The target is a PqqD family chaperone of lasso peptide biosynthesis from Pseudomonas: MSEITLSTHLSRVPDLIATEMDGDLVMMSIEKGQYFGIGGIGSRVWTLLETPMSIADLARIILQEYEVDEVTCQADLLTFAQDLLDHGVVRAS

The starting binder is a nanobody, numbered sequentially along its chain: QVQLQESGGGLVQAGGSLRLSCAASGSDEIFDSMGWYRQAPGKQREFVAISKKFIKEYAGSVKGRFTISRDNAKNTVYLQMNSLEPEDTAVYYCNVNLKGTEYWGQGTQVTVSA

Modelled complex:
Amino acid sequence: MSEITLSTHLSRVPDLIATEMDGDLVMMSIEKGQYFGIGGIGSRVWTLLETPMSIADLARIILQEYEVDEVTCQADLLTFAQDLLDHGVVRAS
Amino acid sequence: QVQLQESGGGLVQAGGSLRLSCAASGSDEIFDSMGWYRQAPGKQREFVAISKKFIKEYAGSVKGRFTISRDNAKNTVYLQMNSLEPEDTAVYYCNVNLKGTEYWGQGTQVTVSA
Repeated sequence: MSEITLSTHLSRVPDLIATEMDGDLVMMSIEKGQYFGIGGIGSRVWTLLETPMSIADLARIILQEYEVDEVTCQADLLTFAQDLLDHGVVRAS
Repeated sequence: QVQLQESGGGLVQAGGSLRLSCAASGSDEIFDSMGWYRQAPGKQREFVAISKKFIKEYAGSVKGRFTISRDNAKNTVYLQMNSLEPEDTAVYYCNVNLKGTEYWGQGTQVTVSA
């Protein structure tokens, strides 16, 4: 799989089924046949992805809304984006 | 340097619940991931659940019955296992990752009787 960068755009795969459970957004991984949960800052990122966005733009918004270190935020978002791609719930462009 | 201690296993009737704990010692850092695998007799070790920084992942076979959580202040990960079935019988192993290094616990036996 190609390495993603801050300039990579993410968009949700359409028609995903998701349920909230104990504050986490829970979904079925199409690719892995697993359930997974998204919480905390990850939930905010998922909401922002209602519109396709670059990882850089996601980071910019998160840095405005949360008190987090910029380098750490960018690294964590890259890791999170890769996880979402691996579960088949987003597409990269 | 990192050492893992699992606890909470045991014998339980089908439909019952258990809570596994795994305490990590030897580091004050927040782990990149902490999770659980299991191995039934005669089978390969299989993934159960993992807690990462923004995401928790579960095997399809534990669908809605197991919940992973962790307490970063104690470097401890928990697995709440509900609606247990005989097929859940296995040795459950804690697995953690810190900066690319993987550590495994010694395992705790879970036995679910019909």

Every structure and outcome described here is a computational prediction, and none is a laboratory measurement.

The first design introduces F54W and K56R in CDR2, and predicted binding improves greatly over the starting sequence. Trp54 keeps phenylalanine's backbone hydrogen bond to the target's Gly39 and its packing against Ile41, Gly42, Asp76 and Phe80, while the larger ring also reaches Leu77. Arg56 preserves the salt bridge to the target's Asp24 and adds packing there, and binder Gly60 gains a backbone hydrogen bond to target Gly33. Fuller coverage of the helical surface plausibly helps, although the two substitutions cannot be separated. This design becomes the baseline, meaning the best design so far.

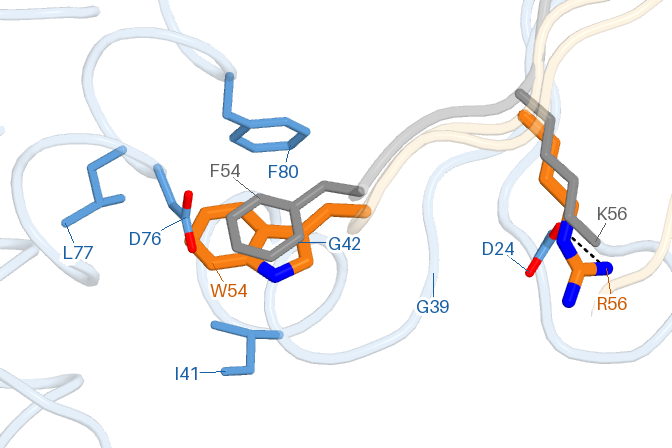
F54W and K56R near target Asp24, Leu77 and Phe80, with old side chains gray, new ones orange and target residues blue. These views use one predicted model apiece and draw its polar contacts as dashes; a bond that most other predictions lack is treated as absent in the text.

Adding R52 in place of lysine (K52R), together with I55T, E57D and Y58I, raises predicted affinity. Arg52 adds packing to its salt bridge with the target's Asp83, and Thr55 hydrogen-bonds to that same carboxylate, which isoleucine could only rest against. The shorter Asp57 still contacts target Phe36 and His87, but no longer brings a negative charge close to Asp83. Ile58 gives up packing on target Tyr35 while keeping the backbone hydrogen bond. Better complementarity around Asp83 is a likely explanation, and all four substitutions enter the baseline.

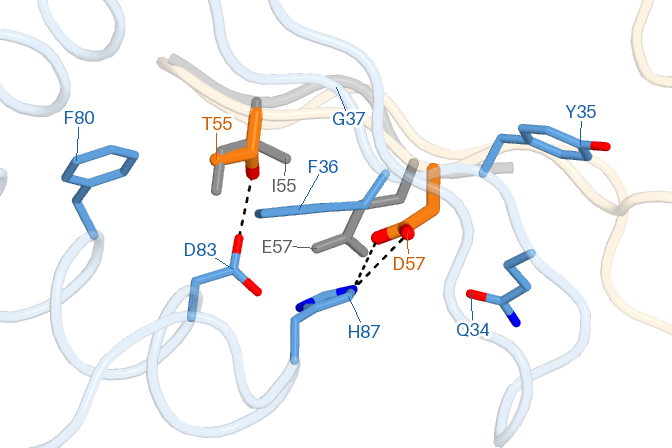
E57D and I55T beside target Phe36, Asp83 and His87.

With R56G and D57L, predicted affinity is diminished. Gly56 retains the backbone hydrogen bond to the target's Gly37 but loses the Asp24 salt bridge. Leu57 still lies against target Phe36 and His87, yet cannot hydrogen-bond to the histidine. The lost polar contacts or glycine's flexibility may be responsible, and the baseline stands.

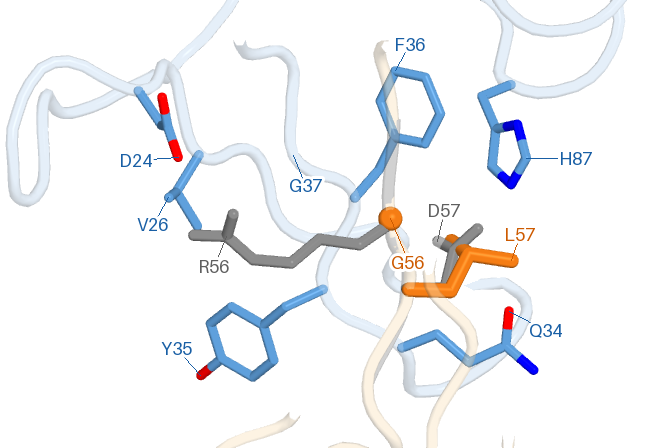
D57L and R56G with target Asp24, Phe36 and His87.

The design carrying T55I and R56K is predicted to bind far more weakly than the baseline. Ile55 replaces the hydrogen bond to the target's Asp83 with simple packing, and binder Asp57 loses contact with target Phe36. Lys56 keeps the Asp24 salt bridge, though it packs less against Gly37. Since the bridge survives, suspicion falls mainly on the missing threonine hydroxyl. Neither substitution is retained.

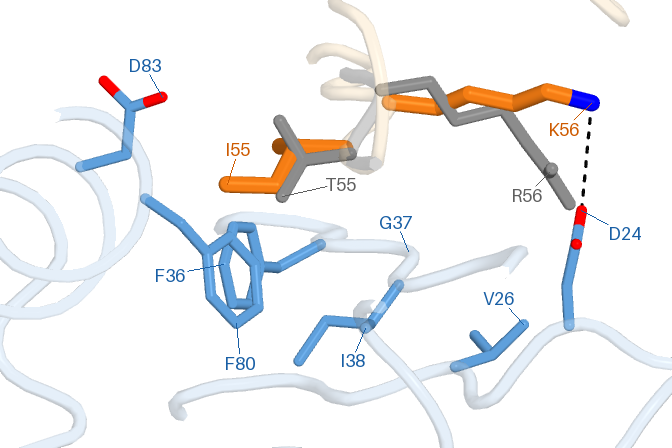
T55I and R56K near target Asp24, Phe80 and Asp83.

Under R52K, T55I, I58Y and K99D, modelled binding deteriorates sharply. The pose shifts, and Tyr58 packs against the target's Tyr35 and Phe36 without its backbone hydrogen bond. The binder's Gly60 loses its backbone bond too, and the target's Asp83 keeps its salt bridge but loses the bond from position 55. Position 99, in CDR3, has no stable contact in either form. Disturbed strand pairing probably contributes, and the design is discarded.

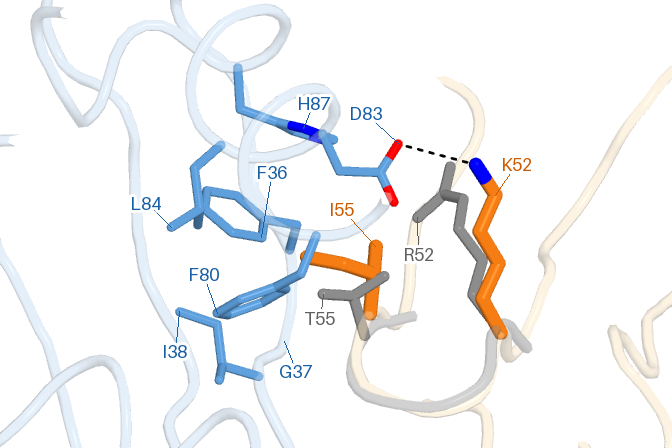
T55I and R52K with target Phe36, Phe80 and Asp83.

The combination of R56S and A59L increases expected affinity. Ser56 abandons the salt bridge to the target's Asp24 and keeps only the backbone hydrogen bond to Gly37. Leu59, like alanine before it, merely grazes target Gly33 and Gln34. The contacts do not explain the gain, but they show that the salt bridge is dispensable here. Both substitutions join the baseline.

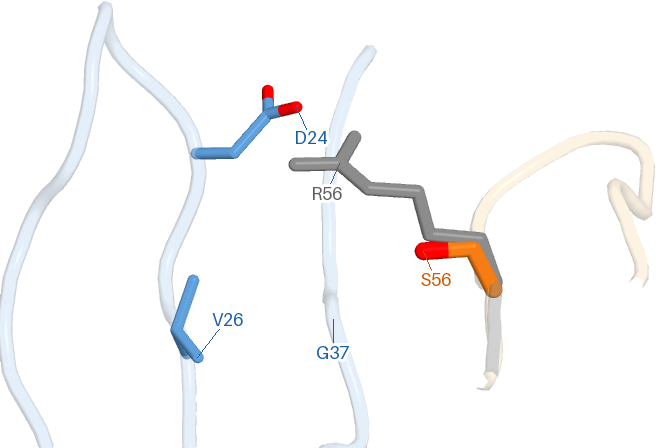
R56S beside target Asp24, Val26 and Gly37.

For W54F, T55I, D57E and I58Y, predicted affinity falls far below the baseline. No reliable pose emerges, so the new contacts cannot be read. These reversions remove the ring that reached the target's Leu77 and the hydroxyl that bonded to Asp83, and they restore a glutamate that previously sat near Asp83. The baseline is unchanged.

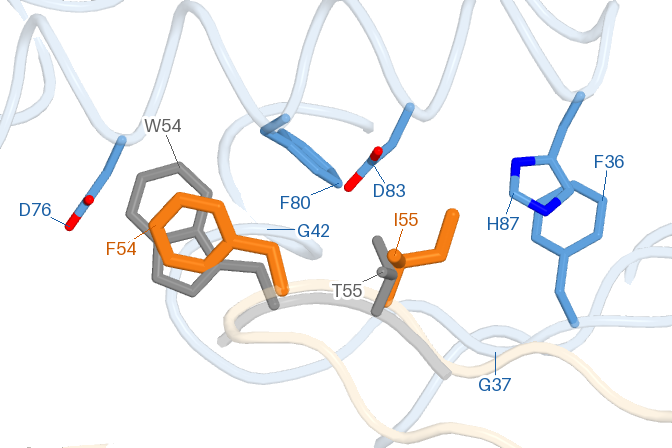
W54F and T55I with target Asp76, Phe80 and Asp83.

A design with R52L and I58L is expected to bind much more weakly, and its placement on the target is uncertain. Leucine cannot reproduce the salt bridge between Arg52 and the target's Asp83. At position 58 it lacks isoleucine's β-branching, which generally favors the extended backbone used in strand pairing. Either could matter, and both substitutions are dropped.

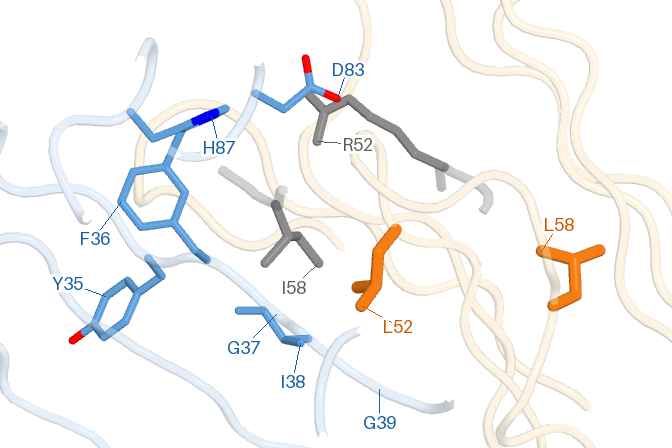
R52L and I58L near target Tyr35 and Asp83.

With T55A, S56V, D57E and L59G, computed binding worsens markedly. Ala55 touches only the target's Phe36, losing Phe80 and Asp83. Glu57 keeps the hydrogen bond to target His87 but again places its charge near Asp83. Val56 adds packing on target Gly37, and Gly59 makes no lasting contact. The exchange of a hydrogen bond for repulsion at Asp83 is a plausible cause, and the baseline is kept.

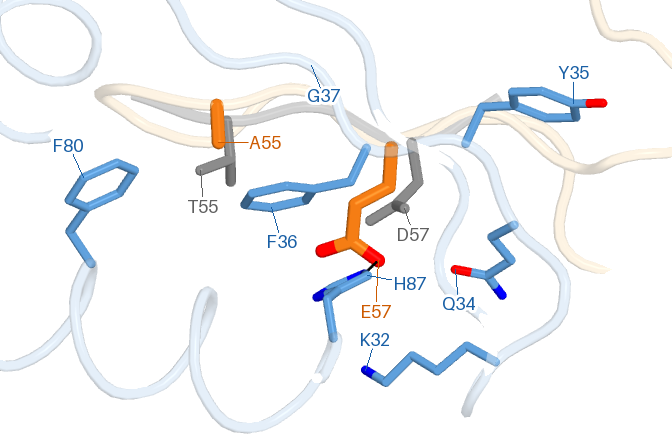
D57E and T55A with target Phe36, Phe80 and His87.

Introducing W54Y and I58F greatly lowers predicted affinity. Both positions keep their backbone hydrogen bonds, but Tyr54, like the original phenylalanine, falls short of the target's Leu77. Phe58 gains no packing on target Tyr35 in return. This is consistent with a site that prefers tryptophan's larger ring, although Phe58 may share the blame. Neither is carried forward.

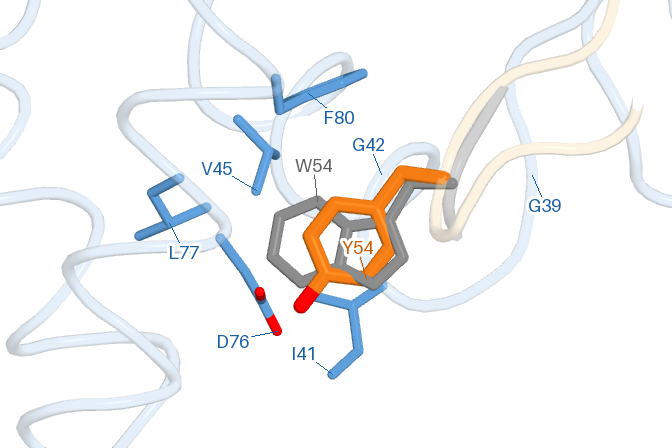
W54Y among target Ile41, Leu77 and Phe80.

After D57P and I58P, expected affinity is severely reduced, and the binder cannot be placed with confidence. Proline has no backbone amide hydrogen and restricts the chain's geometry, so two in succession probably disrupt pairing with the target's strand at Tyr35. The side chain that bonded to target His87 is also gone. The baseline stands.

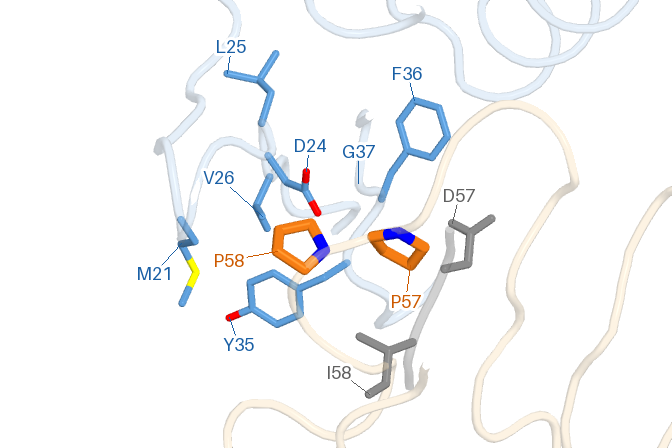
D57P and I58P laid onto the baseline pose, beside target Tyr35, Phe36 and Gly37.

The design bearing K53Y, T55H, S56T and L59D is predicted to bind far less strongly, again without a dependable pose. Tyr53 removes the charge that paired with the target's Asp76, and His55 puts a ring where threonine fitted against target Phe36, Phe80 and Asp83. The individual effects cannot be resolved, and none of the four is kept.

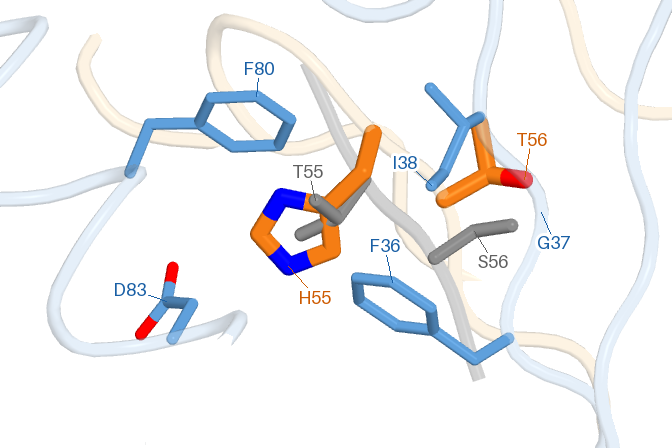
T55H and S56T near target Phe36, Phe80 and Asp83.

Under R52G, T55I, D57L and I58R, modelled binding declines steeply and no trustworthy complex results. The first three substitutions remove both polar partners of the target's Asp83 and the partner of His87, while the fourth places a long, charged side chain in the paired strand. Losing so much of the polar network probably suffices to explain the decline, and the design is set aside.

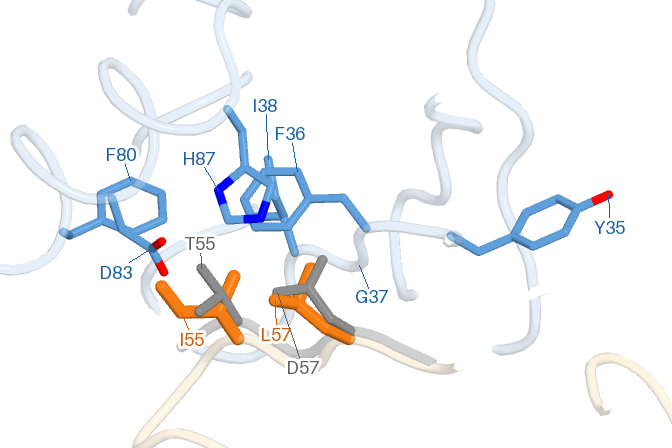
T55I and D57L laid onto the baseline pose, with target Phe36, Asp83 and His87.

Together, S56N and D57H cut predicted affinity substantially. Asn56 adds packing on the target's Gly37, and His57 hydrogen-bonds to both Asp83 and His87, whereas the binder's Arg52 loses its packing on Asp83. The histidine may compete with the arginine, but the contacts offer no clear explanation. Additional hydrogen bonds need not make a better design, and the baseline remains.

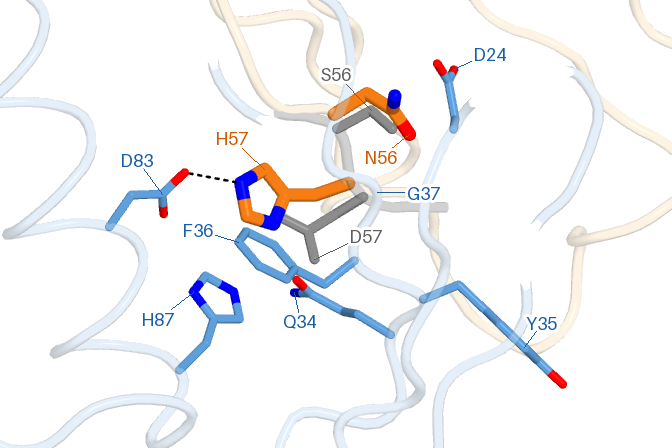
D57H and S56N with target Gly37, Asp83 and His87.

With S56D and D57G, computed affinity is greatly diminished. Asp56 gains packing and an extra hydrogen bond to the backbone of the target's Gly37. Gly57, however, loses target Phe36 and His87 altogether and only brushes Tyr35. That loss, perhaps with added flexibility, appears to outweigh the new bond, and both substitutions are rejected.

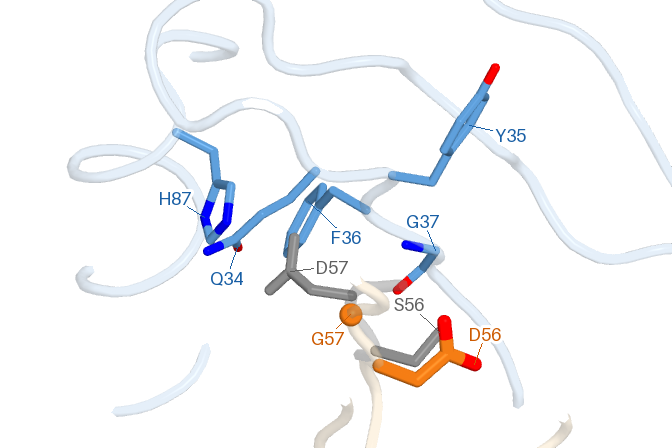
S56D and D57G beside target Phe36, Gly37 and His87.

The design with T55M and I58Y is expected to bind much more weakly than the baseline. Met55 extends to the target's Ile38 but forfeits the hydrogen bond to Asp83. Tyr58 holds its backbone bond to target Tyr35, while the one between binder Gly60 and target Gly33 disappears. Wider hydrophobic contact seems not to compensate, and the baseline is retained.

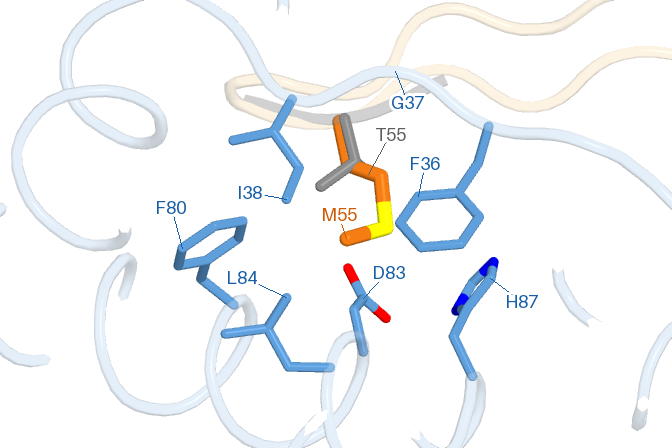
T55M among target Phe36, Ile38, Phe80 and Asp83.

For R52K, S56K, I58Y and L59A, predicted binding worsens considerably. Lys52 maintains the contacts with the target's Asp83, and Lys56 restores the Asp24 salt bridge. Tyr58, however, packs on target Tyr35 in place of pairing with its backbone, the binder's Gly60 loses its bond, and Ala59 has no persistent contact. Strand pairing appears to be worth more than the recovered bridge, and the design is not adopted.

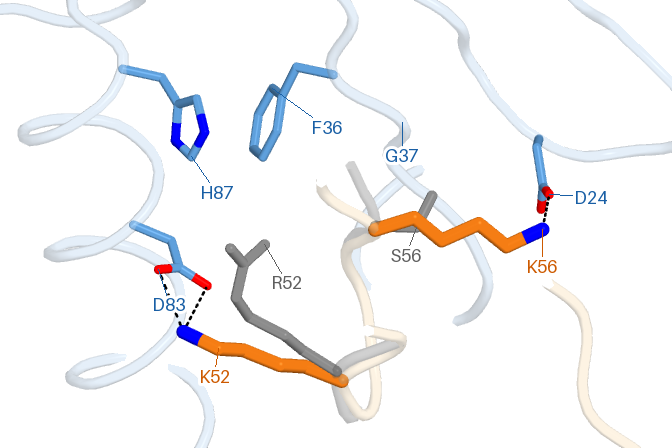
S56K and R52K with target Asp24 and Asp83.

Combining T55I, S56R, I58Y and N97D lowers modelled affinity by a wide margin. Arg56 regains the salt bridge to the target's Asp24, but Ile55 loses both the Asp83 hydrogen bond and contact with Phe36. Tyr58 loses its backbone bond and scarcely reaches target Tyr35. Position 97, in CDR3, has no stable contact before or after. The losses at positions 55 and 58 are the likelier causes, and the baseline stands.

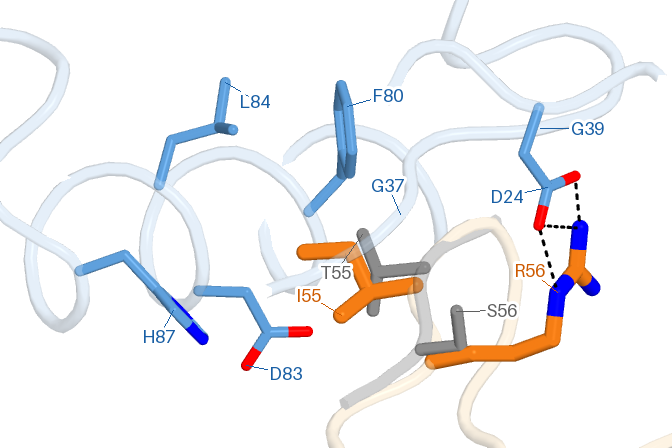
T55I and S56R near target Asp24, Phe80 and Asp83.

The best design overall is therefore the sixth, which differs from the start by K52R, F54W, I55T, K56S, E57D, Y58I and A59L. It has a confidently modelled interface and is predicted to bind far more strongly than the starting nanobody. Its sequence is: QVQLQESGGGLVQAGGSLRLSCAASGSDEIFDSMGWYRQAPGKQREFVAISRKWTSDILGSVKGRFTISRDNAKNTVYLQMNSLEPEDTAVYYCNVNLKGTEYWGQGTQVTVSA

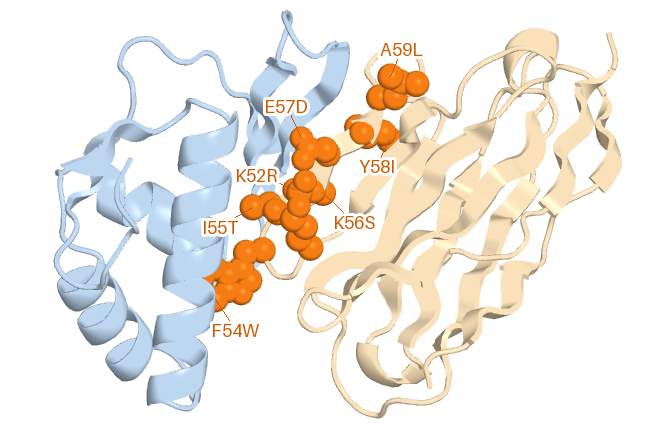
The final complex, with the target pale blue, the binder pale orange and side chains that differ from the start as orange spheres.

The predictions favor a binder whose CDR2 pairs with the target's strand, with backbone hydrogen bonds from binder positions 54, 56, 58 and 60 to target Gly39, Gly37, Tyr35 and Gly33. In the framework, Phe47 and Lys63 add packing on target Gln34 and Tyr35. Because substitutions were always made in groups, preferences at single positions remain inferences.

Position 54 appears to need a large aromatic, with tryptophan spanning the target's helical surface from Ile41 to Leu77 and Phe80. The target's acidic residues are best met by positive charges, Arg52 for Asp83 and Lys53 for Asp76. Position 55 suits threonine, which both packs on target Phe36 and Phe80 and hydrogen-bonds to Asp83, and position 57 suits the short aspartate, which reaches target His87 while staying clear of Asp83. Isoleucine is favored at 58, and serine at 56 with leucine at 59, without any need for a salt bridge to Asp24.

The predictions argue against smaller rings at 54, purely hydrophobic side chains at 55, glutamate at 57, aromatics at 58, and proline or glycine substitutions within the paired segment. Extra side-chain contacts are not expected to repay the loss of backbone pairing or of the polar network around the target's Asp83.